Antibody variants against an ABM domain-containing protein

The target is a bacterial ABM domain-containing protein.

Target sequence: MYVVCVTVRVISEKVEPFLQATLENARQSRQEPGNVRFDVLQAEAEPSQFFLYEVYRVKEDFARHQQTPHYLHWRETVAPWMATPRQGVRHLSCFPDAAGWT

Starting antibody Fv, with the heavy chain (HC) and light chain (LC) each numbered sequentially: VH: QVQLVQSGAEVKKPGASVKVSCKGSGYTFTGTIIHWVRQAPGQRLEWIGEIYTNLRKPRYNQKFKGRVTLTVDISASTAYMELSSLRSEDTAVYYCARTPDYLEPEYIWGQGTLVTVSS VL: DVVMTQSPLSLPVTPGEPASISCRSSQSLRKYNGIDFLNWYLQKPGQSPQLLIYGVDVRASGVPDRFSGSGSGTDFTLKISRVEAEDVGVYYCMQYVQVPATFGQGTKVEIK

In silico complex, binder last:
Amino acid sequence: MYVVCVTVRVISEKVEPFLQATLENARQSRQEPGNVRFDVLQAEAEPSQFFLYEVYRVKEDFARHQQTPHYLHWRETVAPWMATPRQGVRHLSCFPDAAGWT
Amino acid sequence: QVQLVQSGAEVKKPGASVKVSCKGSGYTFTGTIIHWVRQAPGQRLEWIGEIYTNLRKPRYNQKFKGRVTLTVDISASTAYMELSSLRSEDTAVYYCARTPDYLEPEYIWGQGTLVTVSS
Amino acid sequence: DVVMTQSPLSLPVTPGEPASISCRSSQSLRKYNGIDFLNWYLQKPGQSPQLLIYGVDVRASGVPDRFSGSGSGTDFTLKISRVEAEDVGVYYCMQYVQVPATFGQGTKVEIK
Repeated sequence: MYVVCVTVRVISEKVEPFLQATLENARQSRQEPGNVRFDVLQAEAEPSQFFLYEVYRVKEDFARHQQTPHYLHWRETVAPWMATPRQGVRHLSCFPDAAGWT
Repeated sequence: QVQLVQSGAEVKKPGASVKVSCKGSGYTFTGTIIHWVRQAPGQRLEWIGEIYTNLRKPRYNQKFKGRVTLTVDISASTAYMELSSLRSEDTAVYYCARTPDYLEPEYIWGQGTLVTVSS
Repeated sequence: DVVMTQSPLSLPVTPGEPASISCRSSQSLRKYNGIDFLNWYLQKPGQSPQLLIYGVDVRASGVPDRFSGSGSGTDFTLKISRVEAEDVGVYYCMQYVQVPATFGQGTKVEIK
């Protein structure tokens, strides 16, 4: 699997709008043939900090995700709300094996 | 249409300063990174620095430390690069370029601004 | 600073033939932080640079599939499967694993 871990820091007054926009992007991303997982996590002690755990079958599926209308709309909508530029780290899965992913 | 339009060519004497503008249109200017790159005649591209528009926080190539200042004017959707204490070797075309973030480095480049430093 | 070294510096080509450009970094370009470590740019005569490949092997929007990138660590390659007349210009590799971002010397591709 191809896994992208994204750290997001949002300006405090935009936390709720960010969450709603990101949930919509997440729902649509889950409809992409190559998306295996799209988890939206909010830090318990720091509500303005989010972690996006995105899982794709192959690297090309992540590239296709970045071309979707829902991703591009999300990116444009949330850009002015970022406290820092988004950071992402790309991974190849080591565990579980392919059958263990849902 | 996403565009970066830069200010016109400038001729300066050694020791002077120059301020190049880079106006963005066709996209949301906030939440983006503006890079500055120069190219002296017949030379390779050279990165000067970058500024994140939301924090107005620049990062610089140490080669230019103390001589370069990067700023933004959000209301004008414009980035600025000021280079002081100009030398003849600063003669170059200066480019601005925009990326959305560090995850997607798809650059949109300005047309370039020729700065000539001569006595 | 990370030194980027390109080879060859001049590449005369016949249209329809393949072309290959090498880029070597003085340090490994692998990082944890999601900063793309290697990009390729084309600067056509009289134009601004344009992004071809980012993240070693991802084609930028609108870039034809005859362009491909590969490599890892310190050794990287840009390939053009069939060179066309519009592909002339200077090709640069660039790293942004660490500040300052640095470019290779450029490879001038021209029709012979």

All structures and outcomes here come from computed models of the complex, not from measurements.

1. HC P100Y, in CDR-H3, is favored by the calculation over the starting design. The proline rests against target R75 alone. The tyrosine keeps that contact, extends to target A79 and forms a hydrogen bond with target E76. A broad ring with a polar tip appears to suit this helical surface, where charged and nonpolar groups lie side by side. This mutant becomes the baseline.

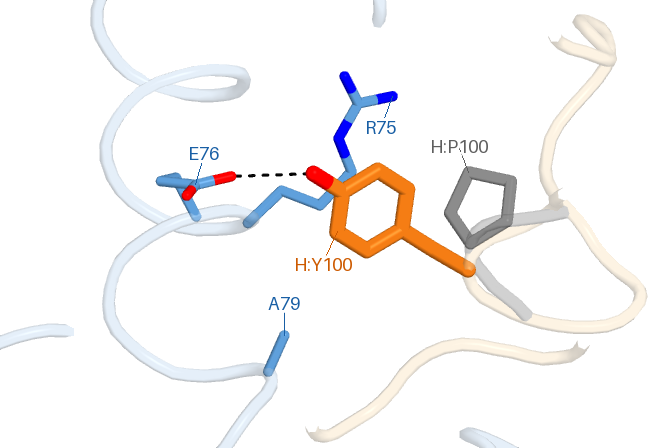
HC P100Y beside target R75, E76 and A79, with the old side chain in gray, the new one in orange and target residues in blue. Only one of the repeated predictions is pictured each time, with dashes for its possible hydrogen bonds; the text follows the consensus of the predictions, so the two can differ.

2. HC Y100M is disfavored relative to the baseline. Methionine still lies against target R75, but the contact with A79 and the hydrogen bond to E76 are gone. A flexible, nonpolar side chain seems an incomplete substitute for the ring and its hydroxyl, and tyrosine stays.

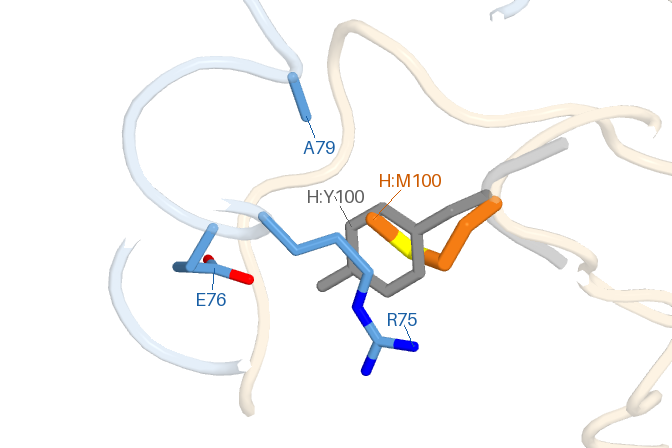
HC Y100M with target R75, E76 and A79.

3. LC G55E, in CDR-L2, leaves the prediction about where it was. The glycine backbone accepts a hydrogen bond from target K59, whereas the glutamate leans on target R90 and forms a salt bridge with it. One polar interaction replaces another, perhaps of similar worth. The baseline keeps glycine.

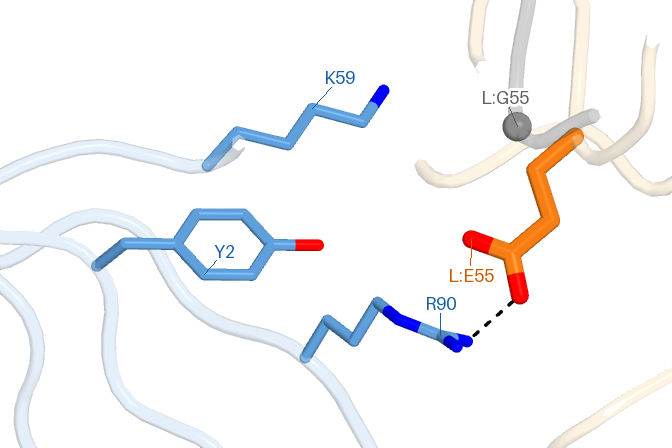
LC G55E with target Y2, K59 and R90.

4. HC Y100G/D101S together with LC I35V is strongly disfavored. In the baseline, HC Y100 engages target R75, E76 and A79, HC D101 forms a salt bridge with target R86, and LC I35 in CDR-L1 grazes target R90. The mutant cannot be placed reliably on the target, so its contacts are unknown. Shortening two neighboring CDR-H3 side chains is a plausible cause, but this mutant cannot apportion the blame. None of the changes is kept.

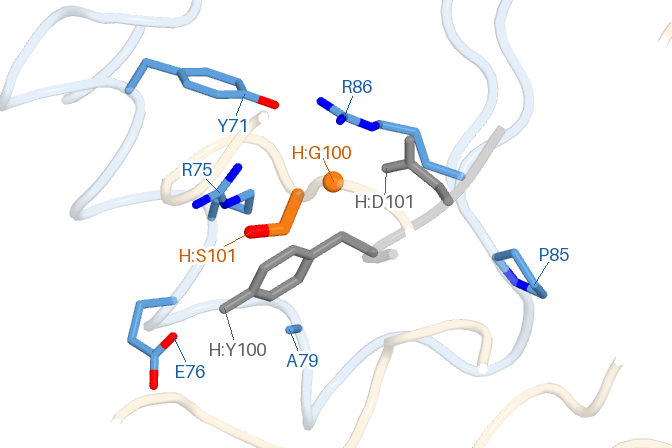
HC Y100G/D101S laid onto the baseline pose, with target Y71, R75, E76, A79, P85 and R86.

5. HC E104D, in CDR-H3, is favored and joins the baseline. Aspartate preserves the packing against target Y71 and R75, the hydrogen bond to Y71 and the salt bridge to R75, while giving up a salt bridge to R86. Nearby, HC E106 now pairs with target R75, and HC D101 meets target P85. The shorter acid may let the whole loop settle more comfortably.

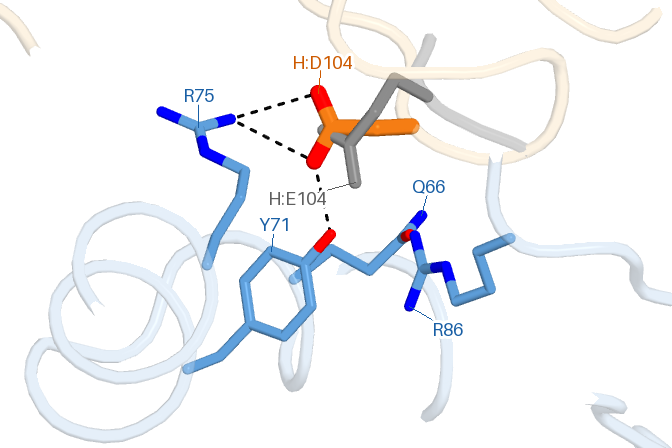
HC E104D with target Q66, Y71, R75 and R86.

6. HC Y100P, which restores the starting residue, is heavily disfavored by the calculation. Proline again reaches only target R75, leaving E76 and A79 behind. HC D101 also loses target P85, and HC L103 loses target R86. A new backbone hydrogen bond between HC Y102 and target R86, and a contact between LC Y32 and target V89, evidently do not compensate. Tyrosine is retained.

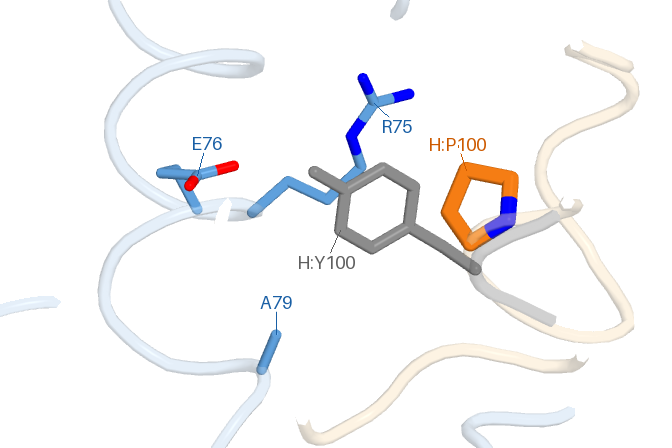
HC Y100P with target R75, E76 and A79.

7. With HC D101N, the calculation disfavors the mutant. Asparagine remains against target R86 but loses the salt bridge and the contact with target P85. HC Y52 also drops a hydrogen bond to the backbone of target T84, and HC L103 parts from target R86. The likely cost is giving up the charge pair with no new interaction in return. Aspartate stays.

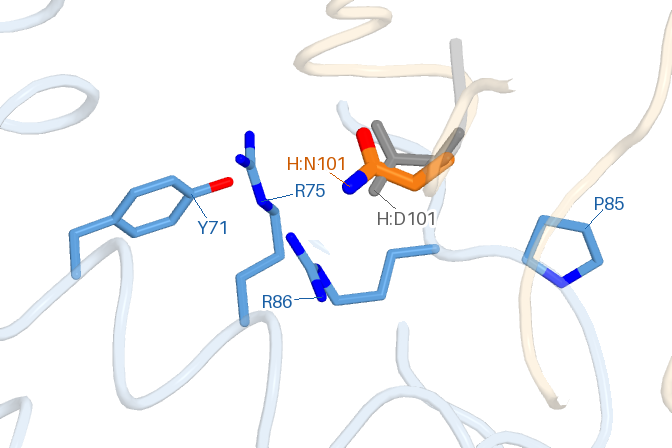
HC D101N with target Y71, R75, P85 and R86.

8. HC G31F, in CDR-H1, is disfavored by a wide margin. The glycine sits just within reach of target A79 and P80, and with phenylalanine there the model finds no trustworthy arrangement of the complex. There is probably no room for a ring, so a residue with little contact may matter simply by being small. The change is dropped.

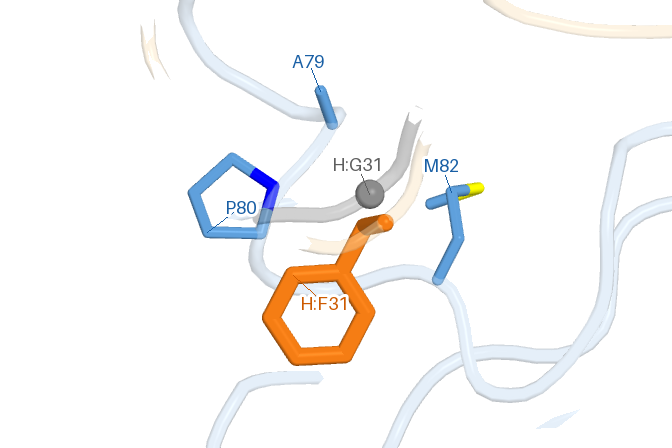
HC G31F with target A79, P80 and M82.

9. HC N54L/L55N/L103I is favored. In CDR-H2, HC position 54 trades hydrogen bonds to the backbone of target A79 and M82 for nonpolar contact with P80, while HC position 55 skims target A83 and T84 both before and after. In CDR-H3, isoleucine keeps the leucine's contacts with target F62, R86 and G88, adds V6 and Q87, and hydrogen-bonds through its backbone to R90. HC Y102 gains target Q87, and HC Y52 loses its bond to the target T84 backbone. Fuller packing may explain the result, though no single change can be credited. All three enter the baseline.

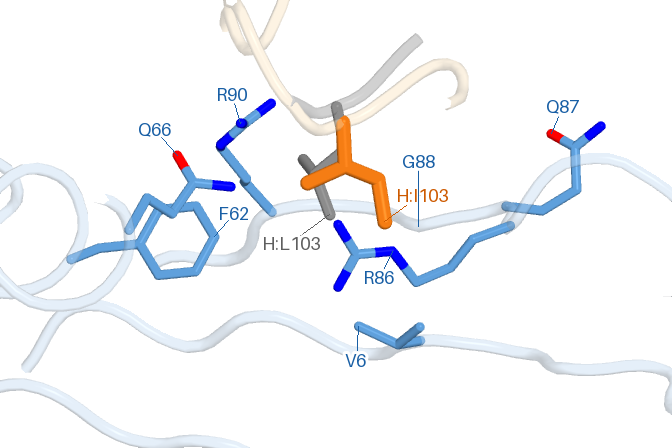
HC L103I with target V6, F62, Q66, R86, Q87, G88 and R90.

10. HC Y100D is strongly disfavored by the calculation. Where tyrosine spans target R75, E76 and A79, aspartate makes no lasting contact, and the antibody adopts a different pose. An acid might look like a good partner for target R75, but this one is short, lacks the ring and may be repelled by target E76. The baseline stands.

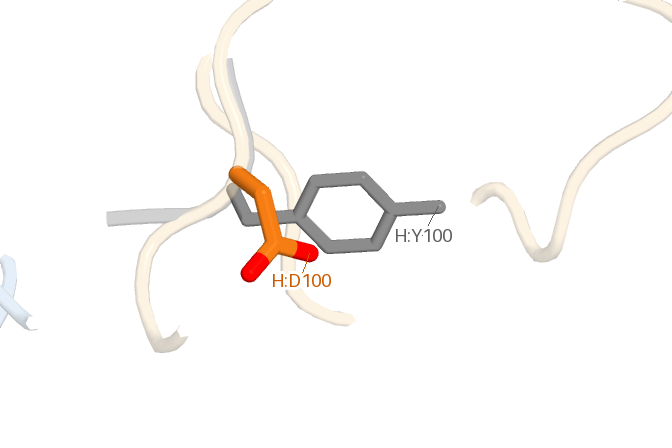
HC Y100D with the baseline antibody laid onto the mutant's pose, and no target residue near enough to draw.

11. LC N33S, in CDR-L1, makes little difference. Asparagine donates a hydrogen bond to the backbone of target R90 and touches H91, while serine rests on target V89 instead. This part of the target seems to accept either small polar residue. Asparagine is kept.

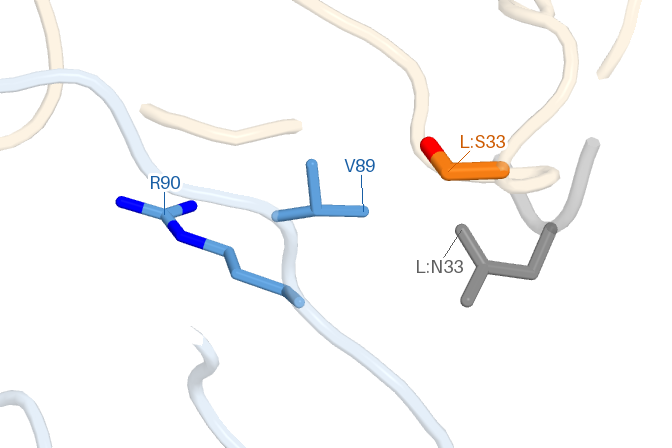
LC N33S with target V89 and R90, the baseline antibody laid onto the mutant's pose.

12. HC D101Q comes out about level with the baseline. Glutamine loses the salt bridge to target R86 and the contact with P85, yet it lies along R86 and Q87 and hydrogen-bonds to the G88 backbone. The backbones of HC Y102 and HC I103 gain bonds to target Q87 while both residues shed some packing, and LC Y54 bonds to target Q66. Unlike asparagine, the longer amide apparently recovers enough hydrogen bonding to offset the missing charge. The baseline retains aspartate.

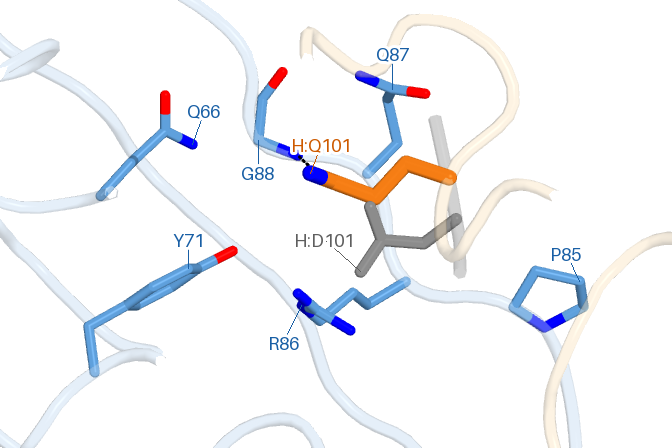
HC D101Q with target Q66, Y71, P85, R86, Q87 and G88.

13. HC Y100G, now on its own, is sharply disfavored and is not kept. Glycine has no side chain to offer target R75, E76 and A79, and no dependable pose emerges. This change alone could therefore account for mutant 4, although that does not show its two companions to be harmless.

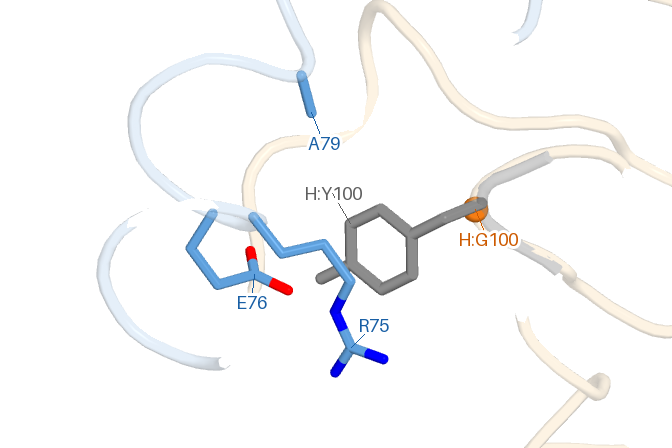
HC Y100G with target R75, E76 and A79.

14. LC R30D, in CDR-L1, is favored by the calculation and is carried forward. Neither residue holds a steady contact with the target, and the only gain is between LC I35 and target G88, so the contacts explain little. One possibility is that a negative charge better suits, at a distance, a site bearing target K59, R86 and R90.

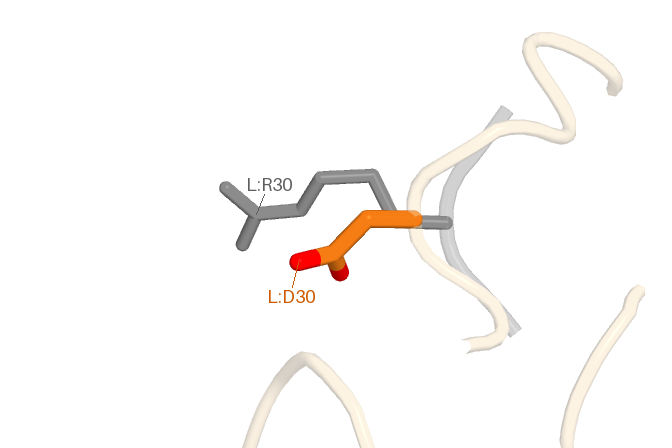
LC R30D, with no target residue near enough to draw.

15. LC Y54F, a framework change, is neither favored nor disfavored. Tyrosine brushes target A63 and Q66, and phenylalanine brushes only A63, while LC I35 loses its contact with target G88. The hydroxyl appears to contribute little in this setting. The baseline is unchanged.

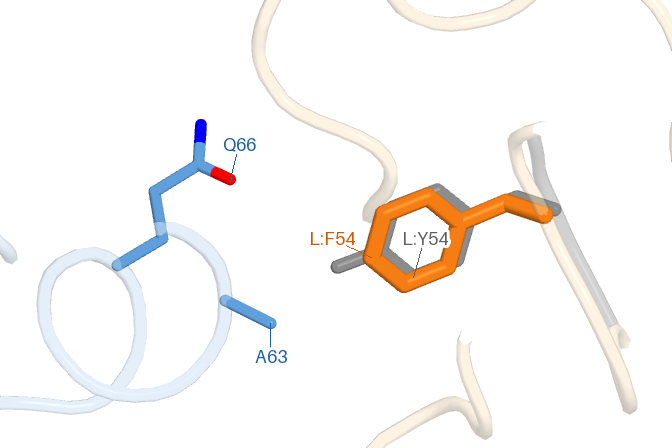
LC Y54F with target A63 and Q66.

16. For HC Y27W/G31D/N55P, the calculation strongly disfavors the mutant. The original residues make only glancing contact: HC Y27 with target E76, HC G31 with target A79 and P80, and HC N55 with target A83 and T84. The mutant's placement is too uncertain to interpret. Crowding at HC position 31 would agree with mutant 8, but the tryptophan or proline could also distort its loop. All three changes are set aside.

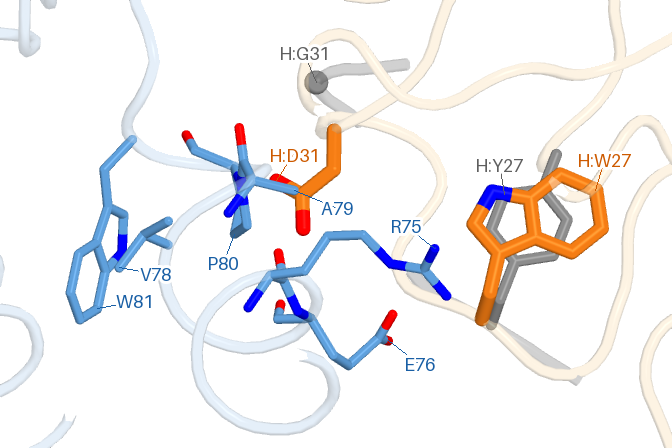
HC Y27W/G31D laid onto the baseline pose, with target R75, E76, V78, A79, P80 and W81.

17. LC I35L is essentially neutral. Both isomers touch target V4 and R90, with leucine exchanging G88 for F62, and HC I103 loses a backbone hydrogen bond to target Q66. Either branched nonpolar shape seems to fit this patch. Isoleucine remains.

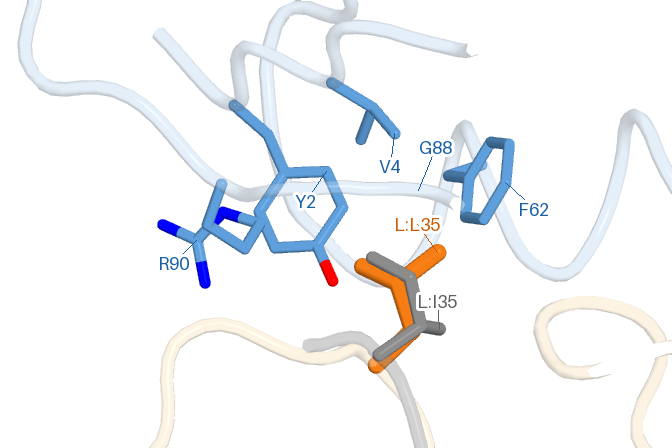
LC I35L with target Y2, V4, F62, G88 and R90.

18. HC P105Q, in CDR-H3, has no clear effect on the prediction. Proline only just reaches target Q66, and glutamine finds no stable partner on the target. HC L54 loses target I11 and HC I103 loses its backbone bond to target Q66, apparently at little cost. The change is not adopted.

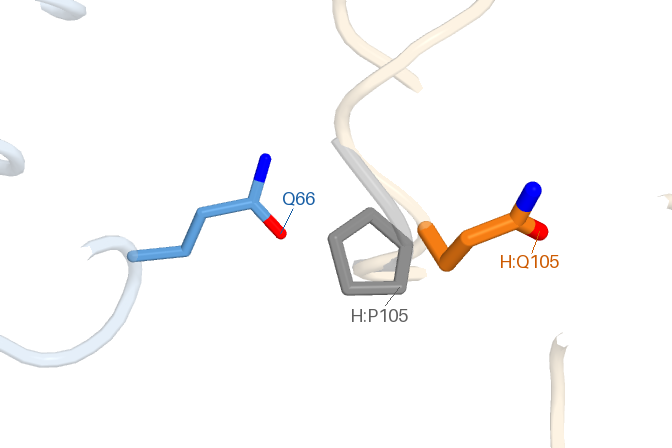
HC P105Q with target Q66.

The best design overall is mutant 14, which carries HC N54L/L55N/P100Y/L103I/E104D and LC R30D. The calculation strongly favors it over the start and models its interface with confidence.

Final sequence: VH: QVQLVQSGAEVKKPGASVKVSCKGSGYTFTGTIIHWVRQAPGQRLEWIGEIYTLNRKPRYNQKFKGRVTLTVDISASTAYMELSSLRSEDTAVYYCARTYDYIDPEYIWGQGTLVTVSS VL: DVVMTQSPLSLPVTPGEPASISCRSSQSLDKYNGIDFLNWYLQKPGQSPQLLIYGVDVRASGVPDRFSGSGSGTDFTLKISRVEAEDVGVYYCMQYVQVPATFGQGTKVEIK

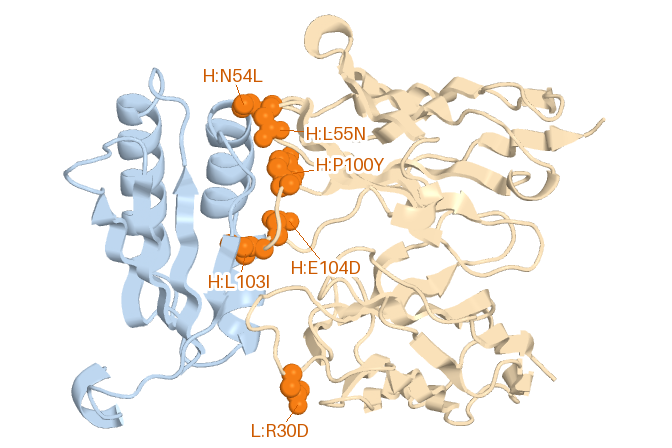
The whole final complex, with the target in pale blue, the antibody in pale orange and side chains that differ from the start as orange spheres.

Against this target, the predictions favor an interface centered on CDR-H3. At HC position 100 they prefer tyrosine, which covers target R75 and A79 and bonds to E76. At HC position 104 they prefer the shorter acid, aspartate, facing target Y71 and R75. HC position 101 takes either aspartate paired with target R86 or glutamine reaching the target backbone. Branched nonpolar residues fit at HC position 103, against target V6 and F62, and at HC position 54, against target P80, though the changes there are supported only as a group with HC L55N.

Around this core, the model places HC T28 on target E76, HC Y52 and HC Y102 on target P85, isoleucine or leucine at LC position 35 on target V4, and LC D57 opposite target K59. Aspartate is favored over arginine at LC position 30 despite making no direct contact. The predictions argue against methionine and especially proline, glycine or aspartate at HC position 100, against asparagine at HC position 101, and against a bulky replacement for HC G31.